Q: The target is a DUF2059 domain-containing protein from Candidatus Azambacteria: MTNEISAENVIGNIIEELGIGDLPVEAQDRIISQFTENLVKSIALAIMERLPEDKRGEFEKLSEAGEQEKINQFLTAQIPDYQNLVQNEVNSAKEEFKKIVESLS

The starting nanobody, numbered sequentially like the target, is: EVQLVESGGGLVQPGRSLTLSCAASGFTYSFIEMGWYRQAPGKQRELVAAIIGRRIEYADSVKGRFTISRDNAKNSIYLQMNSLRPEDTALYYCARELPLPFLPSKIYWGQGTQVTVSS

Structure prediction before any mutation:
Amino acid sequence: MTNEISAENVIGNIIEELGIGDLPVEAQDRIISQFTENLVKSIALAIMERLPEDKRGEFEKLSEAGEQEKINQFLTAQIPDYQNLVQNEVNSAKEEFKKIVESLS
Amino acid sequence: EVQLVESGGGLVQPGRSLTLSCAASGFTYSFIEMGWYRQAPGKQRELVAAIIGRRIEYADSVKGRFTISRDNAKNSIYLQMNSLRPEDTALYYCARELPLPFLPSKIYWGQGTQVTVSS
Repeated sequence: MTNEISAENVIGNIIEELGIGDLPVEAQDRIISQFTENLVKSIALAIMERLPEDKRGEFEKLSEAGEQEKINQFLTAQIPDYQNLVQNEVNSAKEEFKKIVESLS
Repeated sequence: EVQLVESGGGLVQPGRSLTLSCAASGFTYSFIEMGWYRQAPGKQRELVAAIIGRRIEYADSVKGRFTISRDNAKNSIYLQMNSLRPEDTALYYCARELPLPFLPSKIYWGQGTQVTVSS
């Protein structure tokens, strides 16, 4: 069973998995905003660890330009298991935030 | 799957007003980009208005006449269109995107609601 990773699927799944759907929308917004911020940072770090040293500068320039399609094409070309890398970071972030949410209740 | 349903289009005379509504399935939060686009026959689809968090952007051609708003409790956005002109005639689309870096995303579109401004 394989589903392509997408921002919509990650966010939709995390709301259900964290059990935060019954919270006020403002509280959901804060939790999901922090989750997405942390996830993006962890993915960026994982990318930098996987990229060849001579490709890291190009990645940084693409990231600063913010051209998402070019970034996706670059990463898919440079990291053959890119989807697995992202899935692992998503799973790790979910586990971290599940503990945080549980500690608040 | 995200679904968007537009409503509120119609035939109106120049100078009149319309309010478009877009109801979205799924979640709508401050970090989601939502907006209105329009496409007249033979022309490219163009941005009309967008909400990204607290920021609002308008096409120059509609500034001062159109107002976009969001109601998170109803999972909806609205477009108040005042002082309508014949050149506003178009199929109006609701659009939604969750643009996160390093993650694939796409723009989700509604079916469109027709606005026709003529005598």

A: Every structure and every verdict on binding here comes from prediction, not measurement.

Q: With the start as the reference, does phenylalanine in place of the binder's Tyr29 bring about stronger binding?

A: No, predicted binding weakens. In CDR1, Tyr29 rests against the target's Ile15, Gln28 and Asp29 and hydrogen-bonds to Gln28. Losing its hydroxyl may matter, but this design has no reliable pose to confirm that.

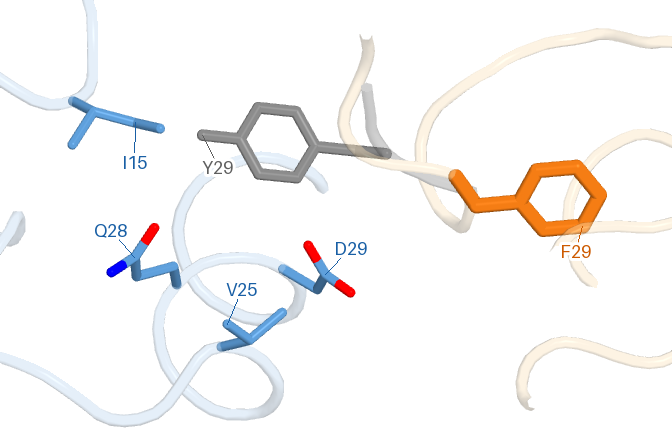
Phenylalanine (orange) in place of Tyr29 (gray), with target residues Ile15, Val25, Gln28 and Asp29 in blue. Only one of the repeated predictions is pictured each time, with dashes for its possible hydrogen bonds; the text goes by what most predictions agree on, which may be fewer bonds.

Q: Does tryptophan in place of Pro104 leave binding unchanged?

A: No, modelled binding drops sharply. The backbone of this CDR3 proline hydrogen-bonds to that of the target's Ala7. Tryptophan's placement is uncertain, but proline's rigid ring may be what aligns the backbones.

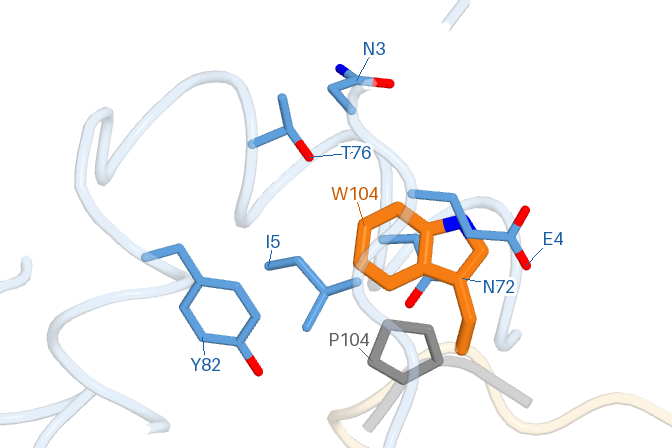
Tryptophan in place of Pro104, with target residues including Ile5, Asn72 and Tyr82.

Q: Does arginine in place of Pro101 improve recognition of the target?

A: No, predicted recognition worsens. Pro101, in CDR3, lies against the target's Val40. No dependable pose emerges for arginine, whose long, charged side chain seems ill suited to that nonpolar spot.

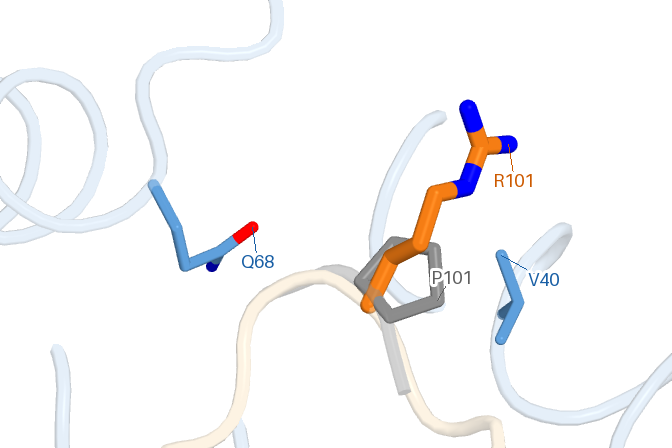
Arginine in place of Pro101, with the target's Val40 and Gln68.

Q: Does proline in place of Phe31 strengthen binding?

A: No, binding is expected to weaken. Phe31, in CDR1, touches the target's Ile32. The new contacts are unclear, though proline restricts the backbone and could distort this loop.

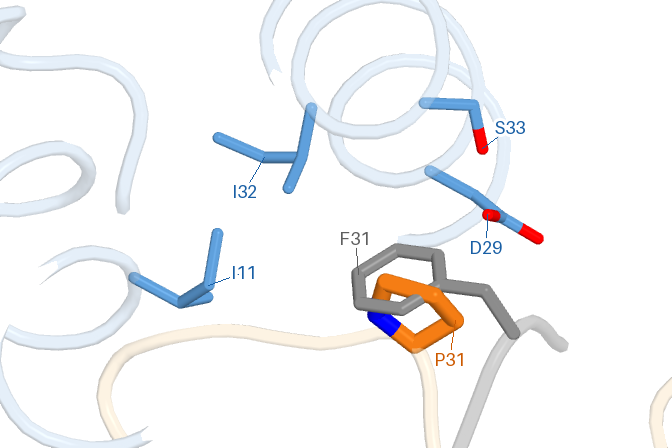
Proline in place of Phe31, laid onto the reference pose, with the target's Ile11, Asp29, Ile32 and Ser33.

Q: Is binding the same with proline in place of Leu100?

A: No, computed binding falls steeply. Leu100 reaches from CDR3 to the target's Ala7, Ile11 and Thr36. The design cannot be placed confidently, but proline probably covers this largely nonpolar patch poorly.

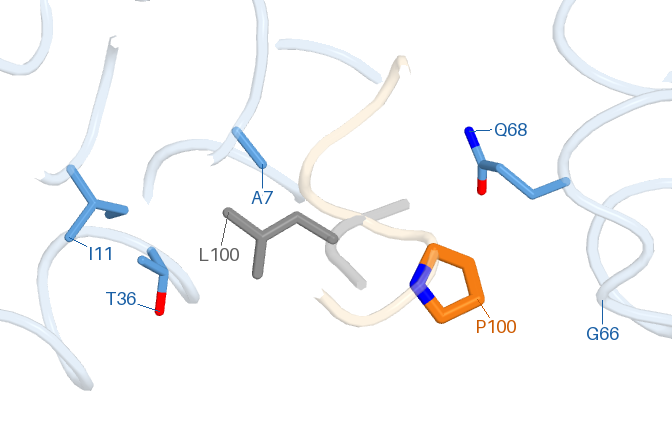
Proline in place of Leu100, laid onto the reference pose, with target residues including Ala7, Ile11 and Thr36.

Q: Does methionine in place of Pro101 confer better recognition?

A: No, modelled recognition worsens, and the pose is uncertain. Methionine is nonpolar enough for the target's Val40, which suggests that proline's compactness or stiffness also counts.

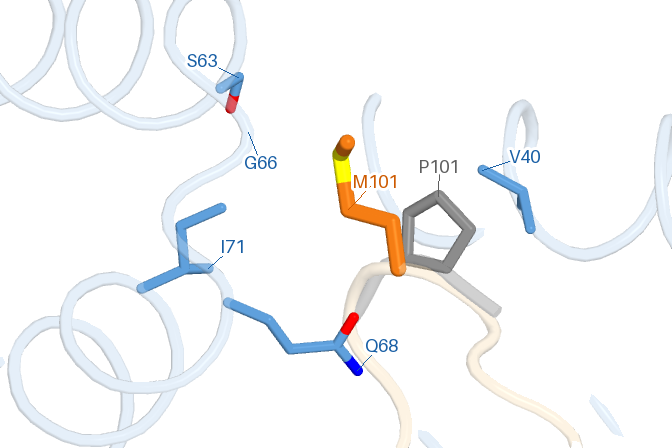
Methionine in place of Pro101, with target residues including Val40, Gln68 and Ile71.

Q: Does isoleucine in place of Tyr29 give stronger binding than the reference?

A: No, predicted binding is weaker. Isoleucine lacks both the ring and the hydroxyl that tyrosine presents around the target's Gln28 and Asp29. With no trustworthy pose, it is only an inference that nonpolar bulk is insufficient here.

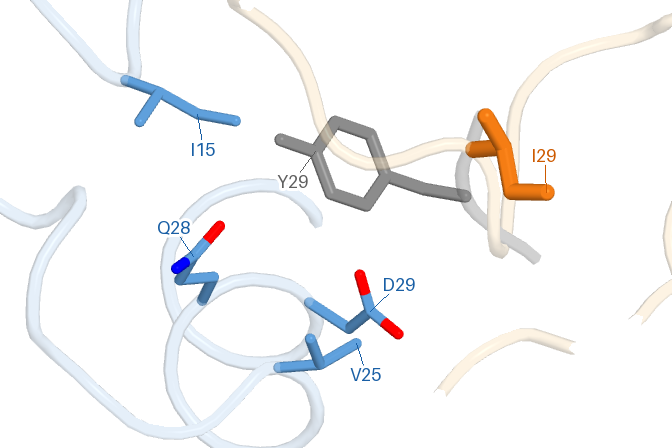
Isoleucine in place of Tyr29, with the target's Ile15, Val25, Gln28 and Asp29.

Q: Does glutamine in place of Phe31 leave binding as it is?

A: No, predicted binding rises greatly, and this design becomes the reference. Phenylalanine's contact with the target's Ile32 goes, and glutamine finds no lasting partner. The binder's Phe102 gains the target's Ser63, while Tyr29 leaves the target's Ile15 and Gln28, so that hydrogen bond is dispensable. These contacts do not explain so large a gain; perhaps CDR1 settles better without the bulky ring.

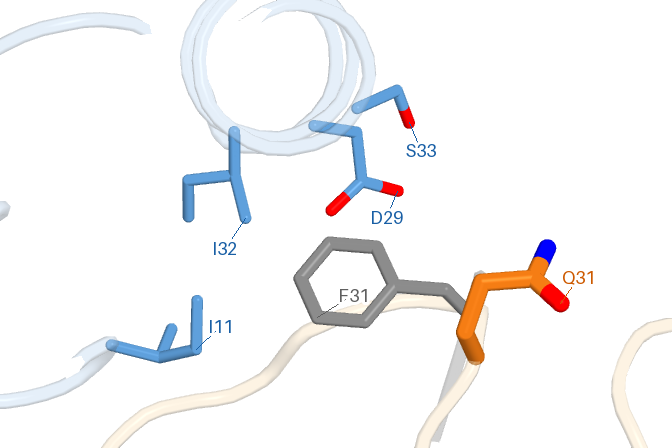
Glutamine in place of Phe31, with the target's Ile11, Asp29, Ile32 and Ser33.

Q: With Gln31 carried forward, does asparagine in place of Phe27 improve recognition?

A: No, computed recognition declines. This CDR1 ring lies along a target helix, over Glu8, Ile11, Gly12 and Ile15. Asparagine keeps Ile15 and hydrogen-bonds to the backbone of Ile11 and Gly12, while the binder's Leu100 loses Ile11. Those polar bonds apparently cannot replace broad nonpolar coverage.

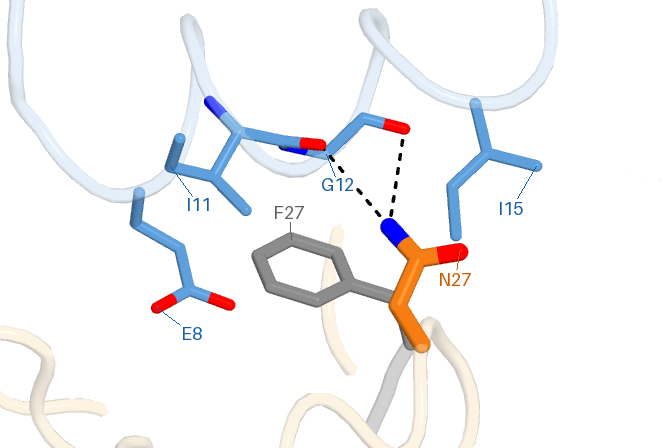
Asparagine in place of Phe27, with the target's Glu8, Ile11, Gly12 and Ile15.

Q: Does threonine in place of Leu100 make binding stronger?

A: No, modelled binding is far weaker, with no credible pose. Threonine is shorter and more polar than leucine, so it likely underfills the space by the target's Ala7, Ile11 and Thr36.

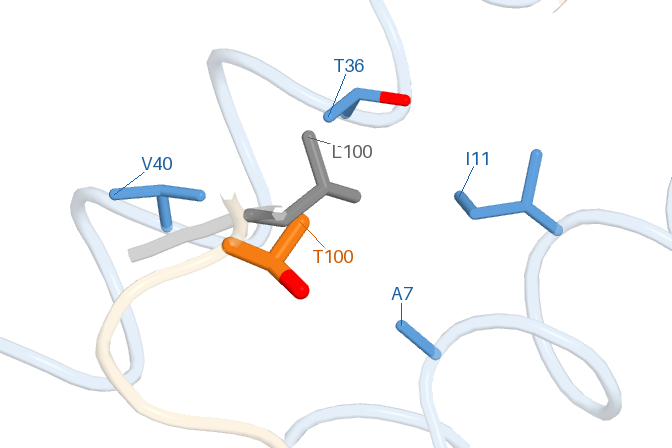
Threonine in place of Leu100, with the target's Ala7, Ile11, Thr36 and Val40.

Q: Is binding unaffected by lysine in place of Tyr29?

A: No, predicted binding goes down. In the reference, Tyr29 meets the target's Asp29 and Ile32. Lysine keeps only Ile32 and forms no salt bridge with Asp29. The binder's Pro104 gains the target's Ile5, but Leu98 loses Ile11 and Ser30 loses its hydrogen bonds to Asp29. Tyrosine may help position its neighbour Ser30.

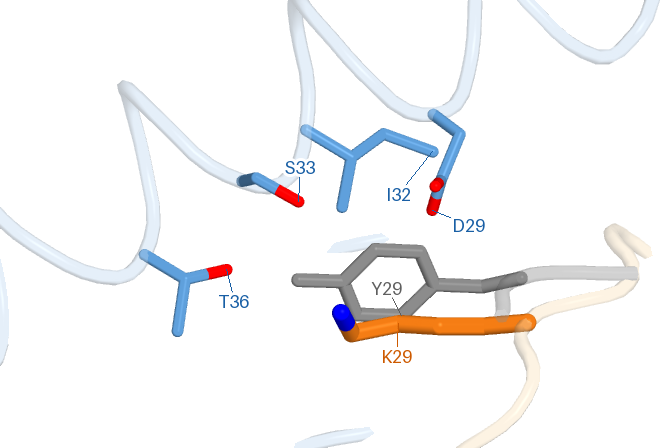
Lysine in place of Tyr29, with the target's Asp29, Ile32, Ser33 and Thr36.

Q: Is the target better recognized with phenylalanine in place of Arg96?

A: No, recognition is predicted to worsen. Arg96, in CDR3, forms a salt bridge with the target's Glu8, which phenylalanine merely touches. The binder's Leu98 and Ser105 gain hydrogen bonds to Glu8, but its Glu97 comes close to that like charge, and Phe27, Tyr29 and Leu98 lose some packing. The positive charge appears valuable.

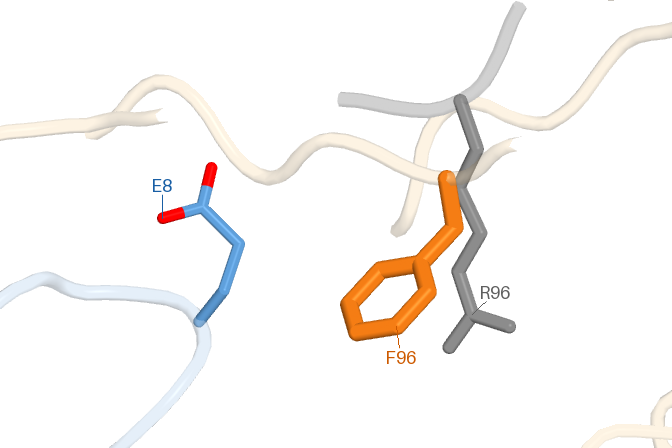
Phenylalanine in place of Arg96, with the target's Glu8.

Q: Does tryptophan in place of Pro101 bring about tighter binding?

A: No, computed binding weakens greatly, and the pose is unresolved. As with arginine and methionine, a larger residue may crowd the target's Val40 or let the loop lose its shape.

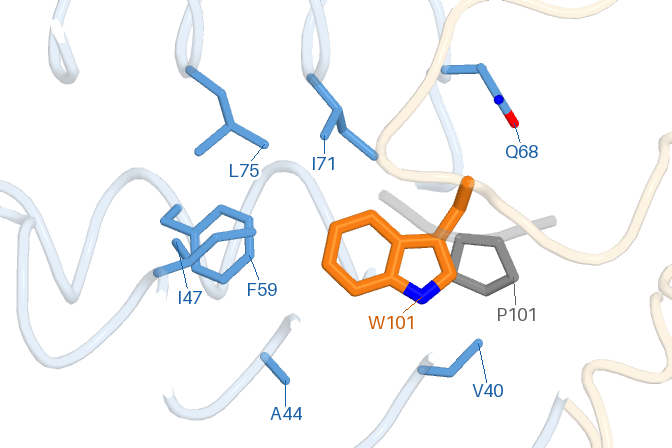
Tryptophan in place of Pro101, with target residues including Val40, Phe59 and Ile71.

Q: Does binding hold steady with asparagine in place of Tyr108?

A: No, expected binding falls a long way. Tyr108, at the end of CDR3, leans on the target's Glu8. Asparagine may be too small to do so, although its position is uncertain.

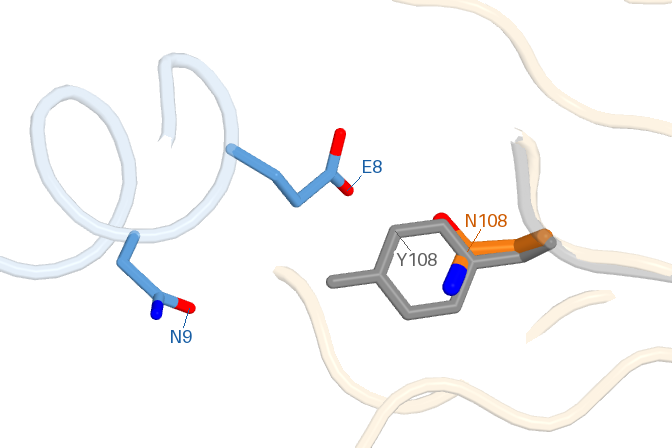
Asparagine in place of Tyr108, laid onto the reference pose, with the target's Glu8 and Asn9.

Q: Does lysine in place of Phe27 confer improved recognition?

A: No, modelled recognition is much worse. Lysine only grazes the target's Ile15 and Gln28, abandoning Glu8, Ile11 and Gly12. The binder's Gln31 gains a hydrogen bond to the target's Ser33, but Tyr29 trades Asp29 for Ile11, which Leu100 loses. Again, this helix face seems to prefer a nonpolar ring.

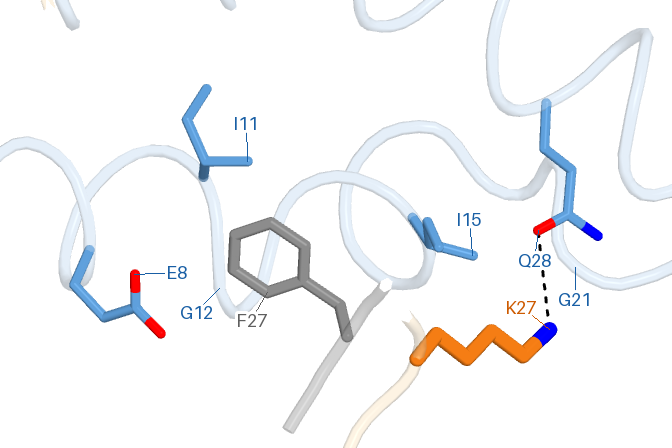
Lysine in place of Phe27, with target residues including Ile11, Gly12, Ile15 and Gln28.

Q: Does isoleucine in place of Leu100 strengthen binding?

A: Yes, stronger binding is predicted, making this the reference. Isoleucine meets the same target residues, Ala7, Ile11 and Thr36. The binder's Pro104 gains the target's Ile5, while Phe102 loses Ser63 and Leu103 loses Ile43. The contacts give no clear cause; branching nearer the backbone may steady the loop while preserving nonpolar bulk.

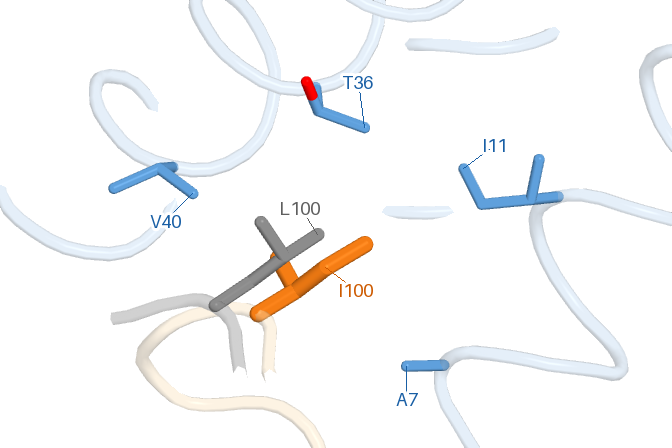
Isoleucine in place of Leu100, with the target's Ala7, Ile11, Thr36 and Val40.

Q: Which design is best overall?

A: The one with glutamine in place of Phe31 and isoleucine in place of Leu100. It ranks far above the start, with moderate confidence in its predicted interface. Its sequence is: EVQLVESGGGLVQPGRSLTLSCAASGFTYSQIEMGWYRQAPGKQRELVAAIIGRRIEYADSVKGRFTISRDNAKNSIYLQMNSLRPEDTALYYCARELPIPFLPSKIYWGQGTQVTVSS

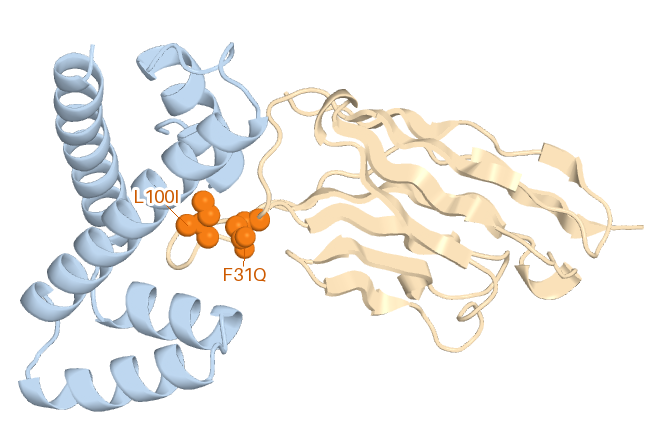
The final complex, with the target pale blue, the binder pale orange and the replaced side chains as orange spheres.

Q: What does this target want from a binder?

A: The predictions favor nonpolar side chains against its helices: Phe27 over Ile11, Gly12 and Ile15, Ile100 by Ala7, Ile11 and Thr36, and compact Pro101 on Val40. The binder's Phe102, never varied, nestles among the target's Val40, Ile43, Ala44, Ile47, Phe59 and Ile71.

Around that core, they favor Arg96 and Tyr108 at the target's Glu8, Tyr29 and Ser30 at its Asp29, and Pro104 at the backbone of its Ala7. Binder position 31 does best with glutamine, despite having no steady contact.

They disfavor polar or charged residues at binder position 27, proline or threonine at 100, proline at 31, larger residues for the prolines at 101 and 104, and giving up either tyrosine or the charge of Arg96.